Biochemist: How does a nanobody grip a mostly helical surface where aromatic rings sit among acidic, basic and neutral polar side chains? That is the problem posed by this site on an HxlR family DNA-binding transcriptional regulator from Bacillota.

The target sequence is: MAKKKSEFENPYEEKCSIVYAMSLIGAKWKIPVLWHLAHYEILHYNELKRHLKGVTNTVLTRCLRELEQDSIVLRKSDGSVPPSVTYELTDLGKELIPALNGLYKWGDDHKTNASKI

The starting nanobody is: EVQLLESGGGEVQPGGSLRLSCAASGFEFRFYGMSWYRQAPGKQREWVSIIQSFGSTDYAESVKGRFTISRDNAKNTLYLQMSSLRAEDTAVYYCARGPMIYIPNPSEDAMDYWGQGTLVTVKP

Predicted structure:
Amino acid sequence: MAKKKSEFENPYEEKCSIVYAMSLIGAKWKIPVLWHLAHYEILHYNELKRHLKGVTNTVLTRCLRELEQDSIVLRKSDGSVPPSVTYELTDLGKELIPALNGLYKWGDDHKTNASKI
Amino acid sequence: EVQLLESGGGEVQPGGSLRLSCAASGFEFRFYGMSWYRQAPGKQREWVSIIQSFGSTDYAESVKGRFTISRDNAKNTLYLQMSSLRAEDTAVYYCARGPMIYIPNPSEDAMDYWGQGTLVTVKP
Repeated sequence: MAKKKSEFENPYEEKCSIVYAMSLIGAKWKIPVLWHLAHYEILHYNELKRHLKGVTNTVLTRCLRELEQDSIVLRKSDGSVPPSVTYELTDLGKELIPALNGLYKWGDDHKTNASKI
Repeated sequence: EVQLLESGGGEVQPGGSLRLSCAASGFEFRFYGMSWYRQAPGKQREWVSIIQSFGSTDYAESVKGRFTISRDNAKNTLYLQMSSLRAEDTAVYYCARGPMIYIPNPSEDAMDYWGQGTLVTVKP
């Protein structure tokens, strides 16, 4: 009989969960930072920079500050003299990793097929 | 401290079934990939199966269709359901923790913590 039309929501006008997630981690260097902190667990600034070929100090510092402001990354001093600063994922940051692993697998599967013949 | 404790091994007849468990503690289990390995007498340890933090699974060719890996993140427990068991499945079975990030082709040295193993014996 009567059917209800389903309105497809505009993801940029609603707080679409995917758009929200990308607002936190979608900038160029944020996912690479998260990936390396998930893999190595704790890194100093210069260690992280060495892993991220091509990033400038200005860009990396801003990236880490924004991730810290969003409670995704934790910045710690280890109490040494002189102080040593490390970065690691918060529990909130770790919760992103299973989703990123799924995305990684999709990318890995499809980039290989794109190179076929 | 990370601990992995396997259980559920035992003696079964050919064609039988067994369920292995691995109780995990000392880390946030739900974020890590987990694997089963096995070592038969006189042989090198070999990979059996992996389950990723996001739930994707893969199996060694020799066990596909017969073994099912699963996890219960609420109980911090990894499982291996083994069916249609054969004599060549006789081995000590090990639980191993992989990294948080996805590893497409896991190697033994990507596993950073191991259980002590549980023996599975398939007899006539």

Structural biologist: It has to match shape, charge and hydrogen bonding together. Every structure and outcome here is a computed prediction, with nothing measured at the bench. Numbering runs sequentially along each chain, without an antibody scheme.

Biochemist: Does E28Y/I101T in the binder reduce binding?

Structural biologist: Yes, predicted binding falls, so the starting design stays. There, binder E28 in CDR1 forms a salt bridge with target K94, and I101 in CDR3 rests against target W35, A38 and H39. The variant has no reliable pose, so I cannot say which substitution is responsible.

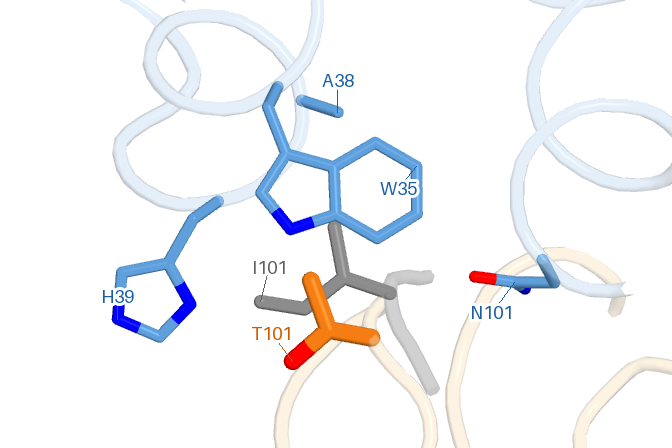
I101T is shown near target W35, A38 and H39, with the old side chain gray, the new one orange and target residues blue. Each close-up shows one of several predicted models, with close polar atoms joined by dashes; a bond that most other predictions lack is treated as absent in the text.

Biochemist: Where does R30K land relative to the best design so far?

Structural biologist: On par in the prediction, and R30 is kept. This CDR1 arginine pairs with target E95, whereas lysine finds no lasting partner. That salt bridge seems dispensable in this design.

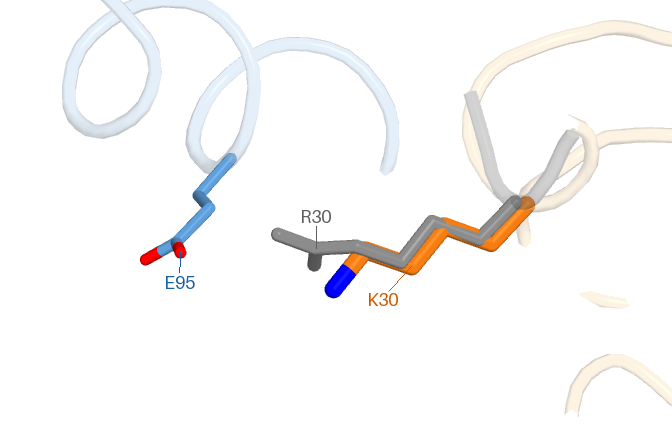
R30K is shown with target E95.

Biochemist: After F54D/I101D, does the nanobody bind more or less avidly?

Structural biologist: More avidly, by prediction, and both carry forward. In CDR2, F54 lies against target P98, N101, G102 and K105. Aspartate still touches P98 and N101, and adds a hydrogen bond to N101 and a salt bridge with K105. Binder D101 gives up target A38 but hydrogen-bonds to H39, while the backbone bond from binder M100 moves from target N101 to A38. Satisfying polar groups plausibly helps, though the two substitutions cannot be separated.

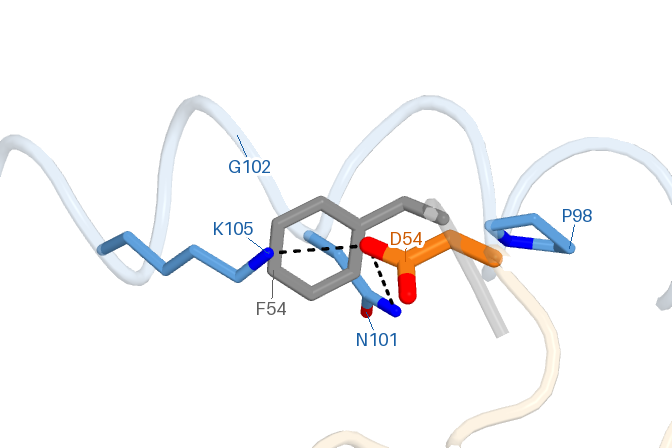
F54D is shown with target P98, N101, G102 and K105.

Biochemist: Tell me plainly whether E28R helps or harms binding.

Structural biologist: It harms predicted binding greatly and is dropped. Binder E28 sits near the similarly charged target D91, so arginine might seem attractive. Yet the variant cannot be placed with confidence, and the contacts do not explain why.

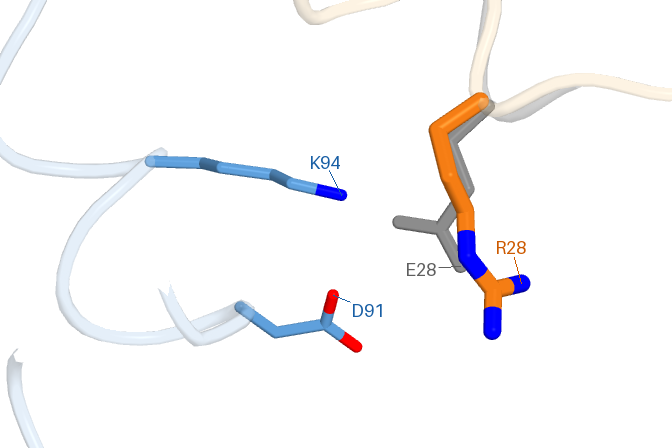
E28R is overlaid on the earlier design's pose beside target D91 and K94.

Biochemist: Does F29V reduce binding?

Structural biologist: No, it increases predicted binding, and V29 is kept. Neither side chain at this CDR1 position touches the target consistently. Binder M100 gains contact with target E41, while binder P104 leaves target Y104. An indirect effect on loop shape is possible.

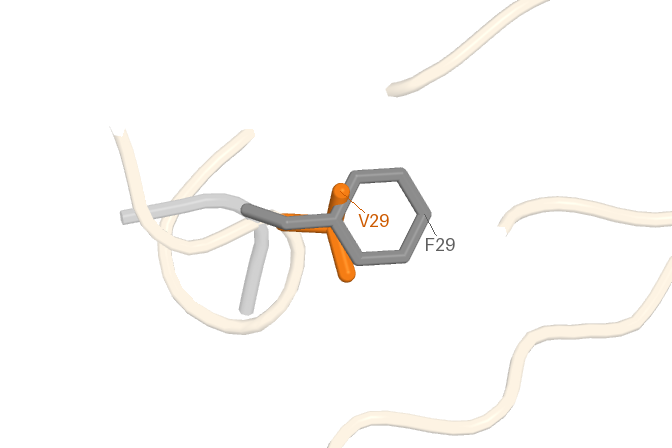
F29V is shown with no target residue close enough to draw.

Biochemist: Where does S56V/Y102Q land against the best design so far?

Structural biologist: Far below it in the prediction, with no dependable pose. Binder S56 in CDR2 hydrogen-bonds to target K105, and Y102 in CDR3 nestles against target W35, N101, Y104 and K105. Valine lacks the hydroxyl and glutamine the ring, so either loss could matter.

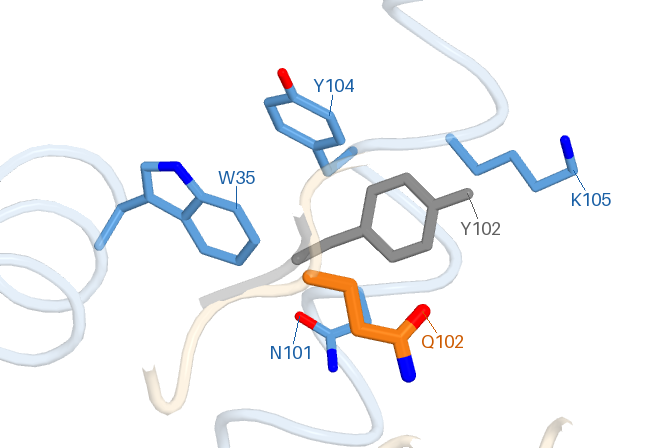
Y102Q is shown with target W35, N101, Y104 and K105.

Biochemist: After Q52Y/D101N/Y102F, is binding more or less avid?

Structural biologist: Much more avid, as modelled, and all three carry forward. Binder N101 keeps the hydrogen bond to target H39 and regains contact with A38. F102 leaves target W35, stays against N101, Y104 and K105, and bonds through its backbone to the target's own N101. Binder I103 and P104 now reach target H39 and Y104, respectively. Removing a charge and a hydroxyl may seat CDR3 better. Position 52 in CDR2 has no stable contact before or after, but could contribute indirectly.

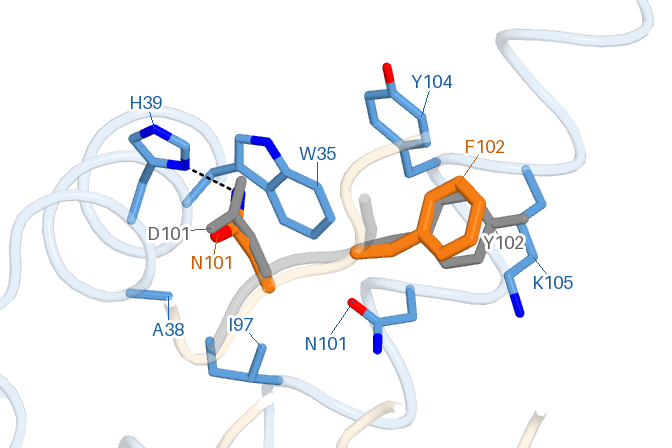
D101N/Y102F is shown with target W35, A38, H39, N101, Y104 and K105.

Biochemist: Does S56R/N101D/F102Y help or harm?

Structural biologist: It harms predicted binding badly. Binder R56 touches target K105 without serine's hydrogen bond, D101 loses target A38, and Y102 loses target K105. Binder D54 also forfeits its hydrogen bond and salt bridge. Arginine may disturb the network around that lysine, though the CDR3 reversions could share the blame.

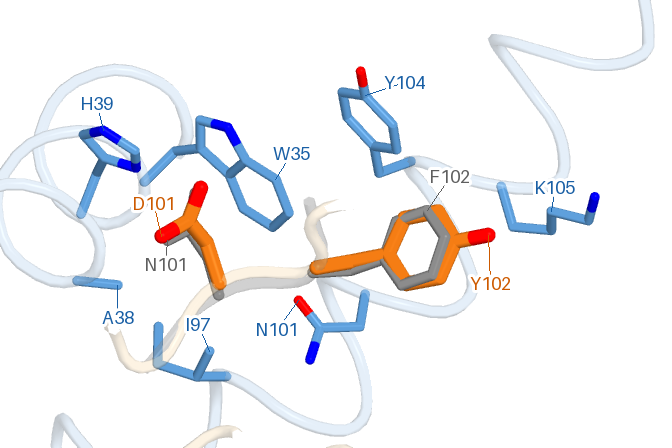
N101D/F102Y is shown with target W35, A38, H39, N101, Y104 and K105.

Biochemist: Does Y32H/R97F/F102R reduce binding?

Structural biologist: Yes, sharply in the prediction, leaving no trustworthy pose. Target E41 normally takes a hydrogen bond from binder Y32 in CDR1 and a salt bridge from R97 in CDR3. This design alters both partners and replaces the ring beside target K105 with a positive charge. Any of these could be costly.

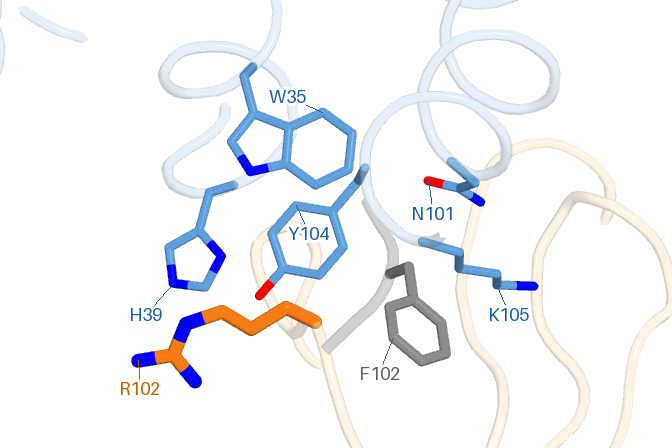
F102R is overlaid on the earlier design's pose near target N101, Y104 and K105.

Biochemist: Where does R30Y land?

Structural biologist: Far below the best design so far, as computed. Tyrosine trades the salt bridge with target E95 for contact with P98. Binder D54 loses its hydrogen bond to target N101, and M100 parts from target E41. Since lysine lost the same bridge harmlessly in an earlier design, the ring may be unsettling the wider interface.

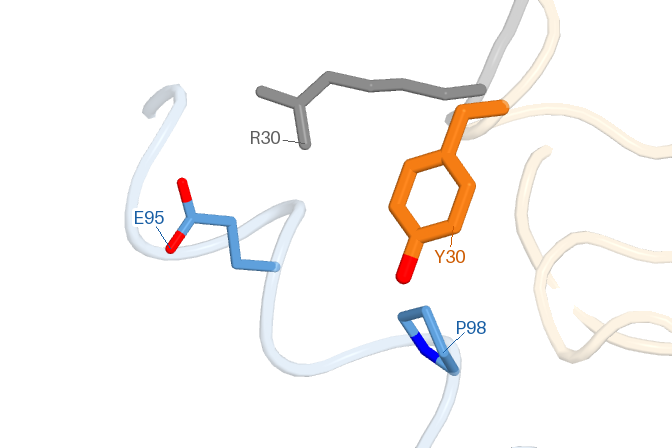
R30Y is shown with target E95 and P98.

Biochemist: After R30K/S56A/N101Y, does it bind more or less avidly?

Structural biologist: Far less avidly, the prediction suggests. K30 lacks the bridge to target E95, and A56 lacks the hydrogen bond to target K105. Binder Y101 still bonds to target H39 but loses A38, and binder S53 no longer bonds to target N101. Several polar losses may add up.

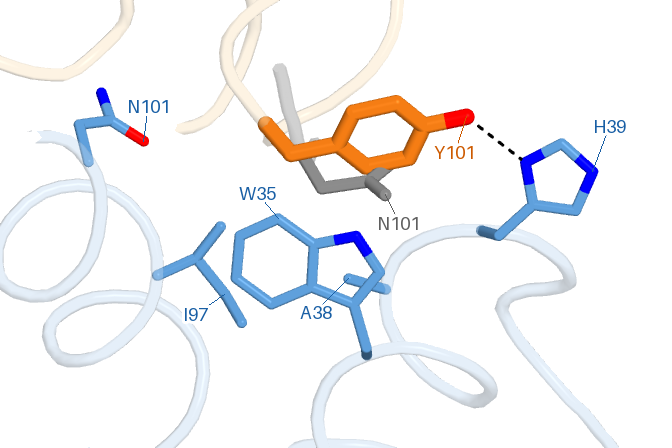
N101Y is shown with target W35, A38 and H39.

Biochemist: Tell me plainly whether D54R/M100F helps or harms.

Structural biologist: It harms modelled binding severely, and the pose becomes uncertain. Arginine puts a like charge where binder D54 pairs with target K105. In CDR3, the flexible M100 fits among target A38, E41, L89 and K94, where a rigid ring may not. Neither explanation is tested alone.

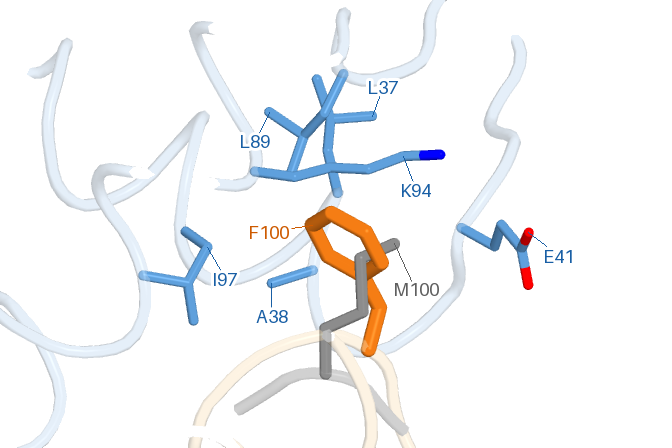
M100F is overlaid on the earlier design's pose among target A38, E41, L89 and K94.

Biochemist: Does N101D/S107D reduce binding?

Structural biologist: Yes, the predicted drop is large. Binder D101 keeps the hydrogen bond to target H39 but loses A38, while CDR3 position 107 has no steady partner either way. The bond from binder D54 to target N101 goes too, as does the contact of binder P104 with target Y104. Aspartate may be costly to desolvate beside target W35, but D107 could also matter.

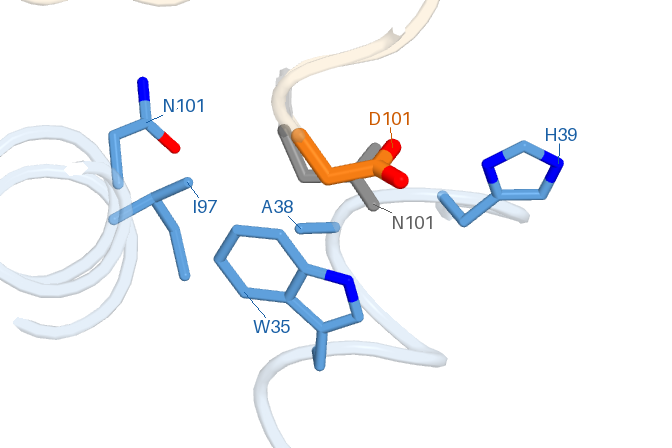
N101D is shown with target W35, A38 and H39.

Biochemist: Where does N101I/F102Y land relative to the best design so far?

Structural biologist: Far below it, by prediction. Y102 keeps phenylalanine's contacts, and I101 still lies against target W35, A38 and H39, but its side chain cannot hydrogen-bond. Binder M100 switches its backbone bond from target A38 back to N101. The contacts point toward isoleucine, though this pair cannot establish that.

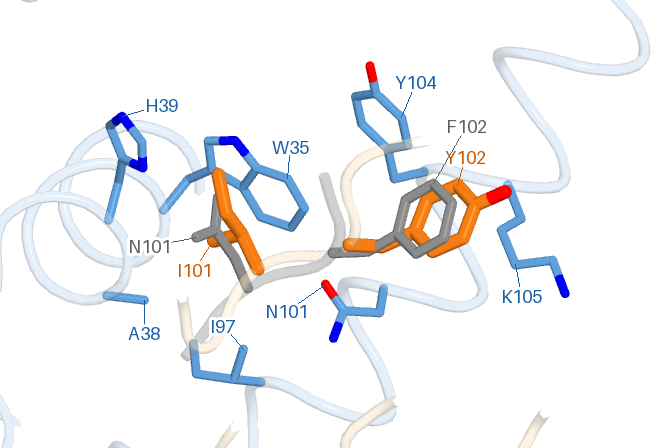
N101I/F102Y is shown with target W35, A38, H39, N101, Y104 and K105.

Biochemist: After R97K/F102V/I103A, is binding more or less avid?

Structural biologist: Much less avid, as computed. K97 preserves the salt bridge with target E41, but V102 no longer holds target N101, Y104 and K105, and A103 falls short of target H39. Binder D54 and S56 lose their polar links as well. The larger CDR3 side chains may support CDR2's contacts along with their own.

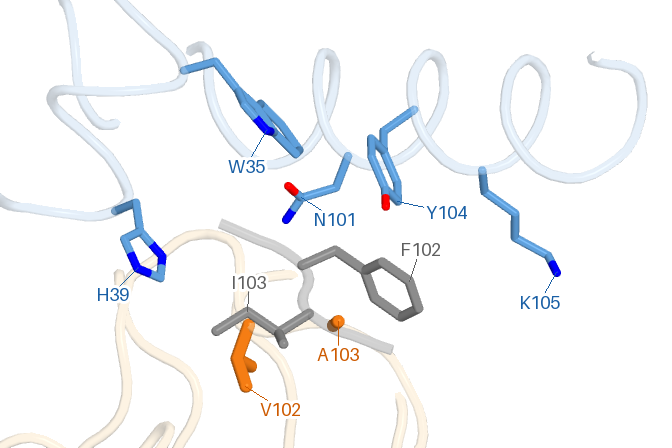
F102V/I103A is shown with target H39, N101, Y104 and K105.

Biochemist: Does S53R/P99R help or harm?

Structural biologist: It greatly harms predicted binding, and no convincing pose emerges. Binder S53 in CDR2 hydrogen-bonds to target N101, and P99 in CDR3 leans on target H39. Long, charged replacements may crowd these spots, and losing proline may loosen the loop.

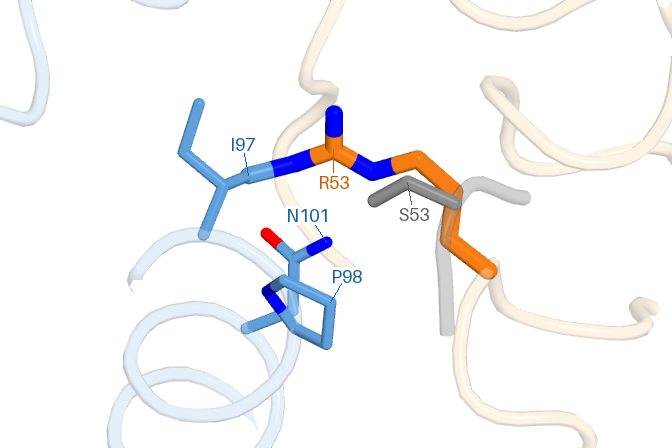
S53R is shown with target I97, P98 and N101.

Biochemist: Does N101I by itself reduce binding?

Structural biologist: Yes, predicted binding falls steeply. Isoleucine touches target W35, A38 and H39 as asparagine does, but the hydrogen bond to H39 disappears. So do the contact of binder P99 with target H39 and the bond from binder D54 to target N101, while M100's backbone again switches partners. Here one substitution suffices, suggesting that the amide helps organize its surroundings.

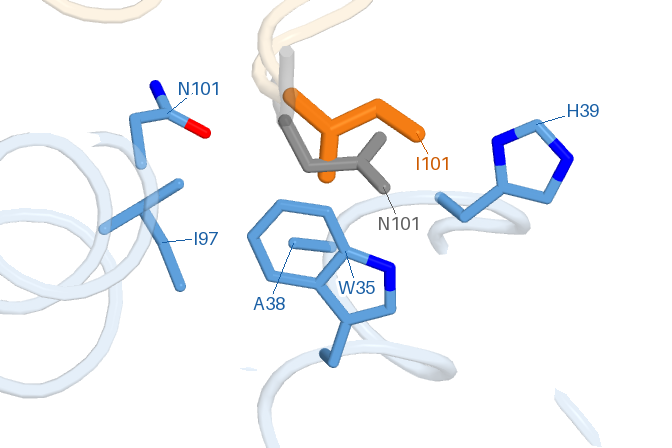
N101I is shown with target W35, A38 and H39.

Biochemist: Where does N101G/F102Y/S107G land?

Structural biologist: Far below the best design so far in predicted binding. G101 only grazes the target and has no bond to its H39, and binder M100 loses its backbone bond to target A38. Y102 retains phenylalanine's contacts, and position 107 still has no regular partner. Lost packing and a floppier loop are both plausible causes.

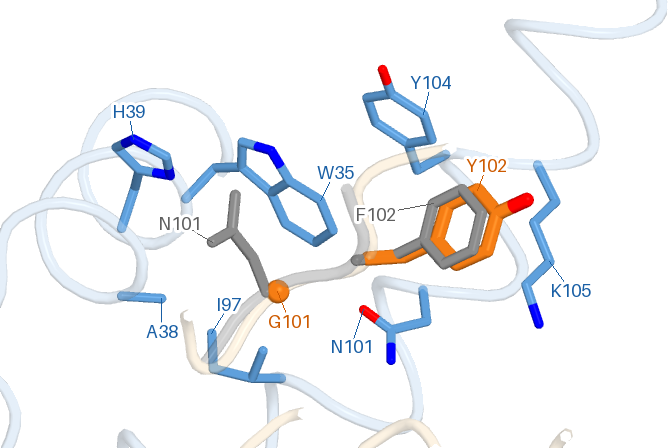
N101G/F102Y is shown with target W35, A38, H39, N101, Y104 and K105.

Biochemist: Which design is best overall?

Structural biologist: The one carrying F29V/Q52Y/F54D/I101N/Y102F relative to the start. It is predicted to bind far better than the starting nanobody, with a confidently modelled interface.

Its sequence is: EVQLLESGGGEVQPGGSLRLSCAASGFEVRFYGMSWYRQAPGKQREWVSIIYSDGSTDYAESVKGRFTISRDNAKNTLYLQMSSLRAEDTAVYYCARGPMNFIPNPSEDAMDYWGQGTLVTVKP

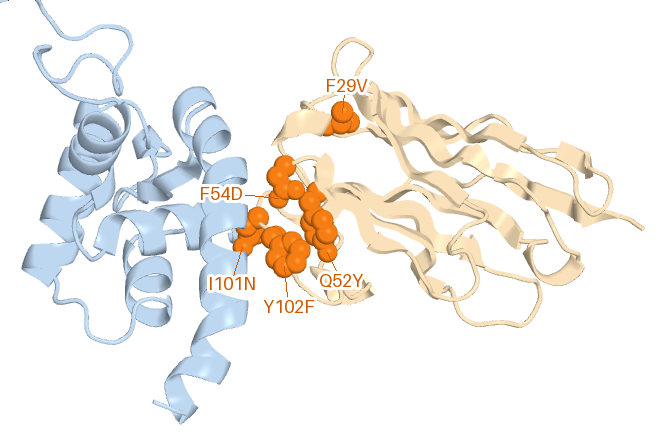
The whole final complex shows the target in pale blue and the binder in pale orange, with side chains that differ from the start as orange spheres.

Biochemist: So what does this target want from a binder?

Structural biologist: The predictions favor a CDR3 that combines packing with well-placed hydrogen bonds. That means flexible methionine at 100 against target A38 and L89, a neutral amide at 101 bonding to target H39, and an aromatic ring at 102, phenylalanine in the best design, against target Y104 and K105. Of these, only position 101 is tested alone.

Around that core, they favor short polar CDR2 side chains, with S53, acidic D54 and S56 engaging target N101 and K105. Binder Y32 and R97 meet target E41, and R30 meets target E95. Valine is preferred over phenylalanine at 29 despite having no steady contact.

They disfavor arginine at binder position 28, tyrosine at 30 and isoleucine at 101. With less certainty, because the substitutions come in combination, they also disfavor arginine at 53, 54 or 56, other replacements for asparagine at 101, and losing the ring at 102.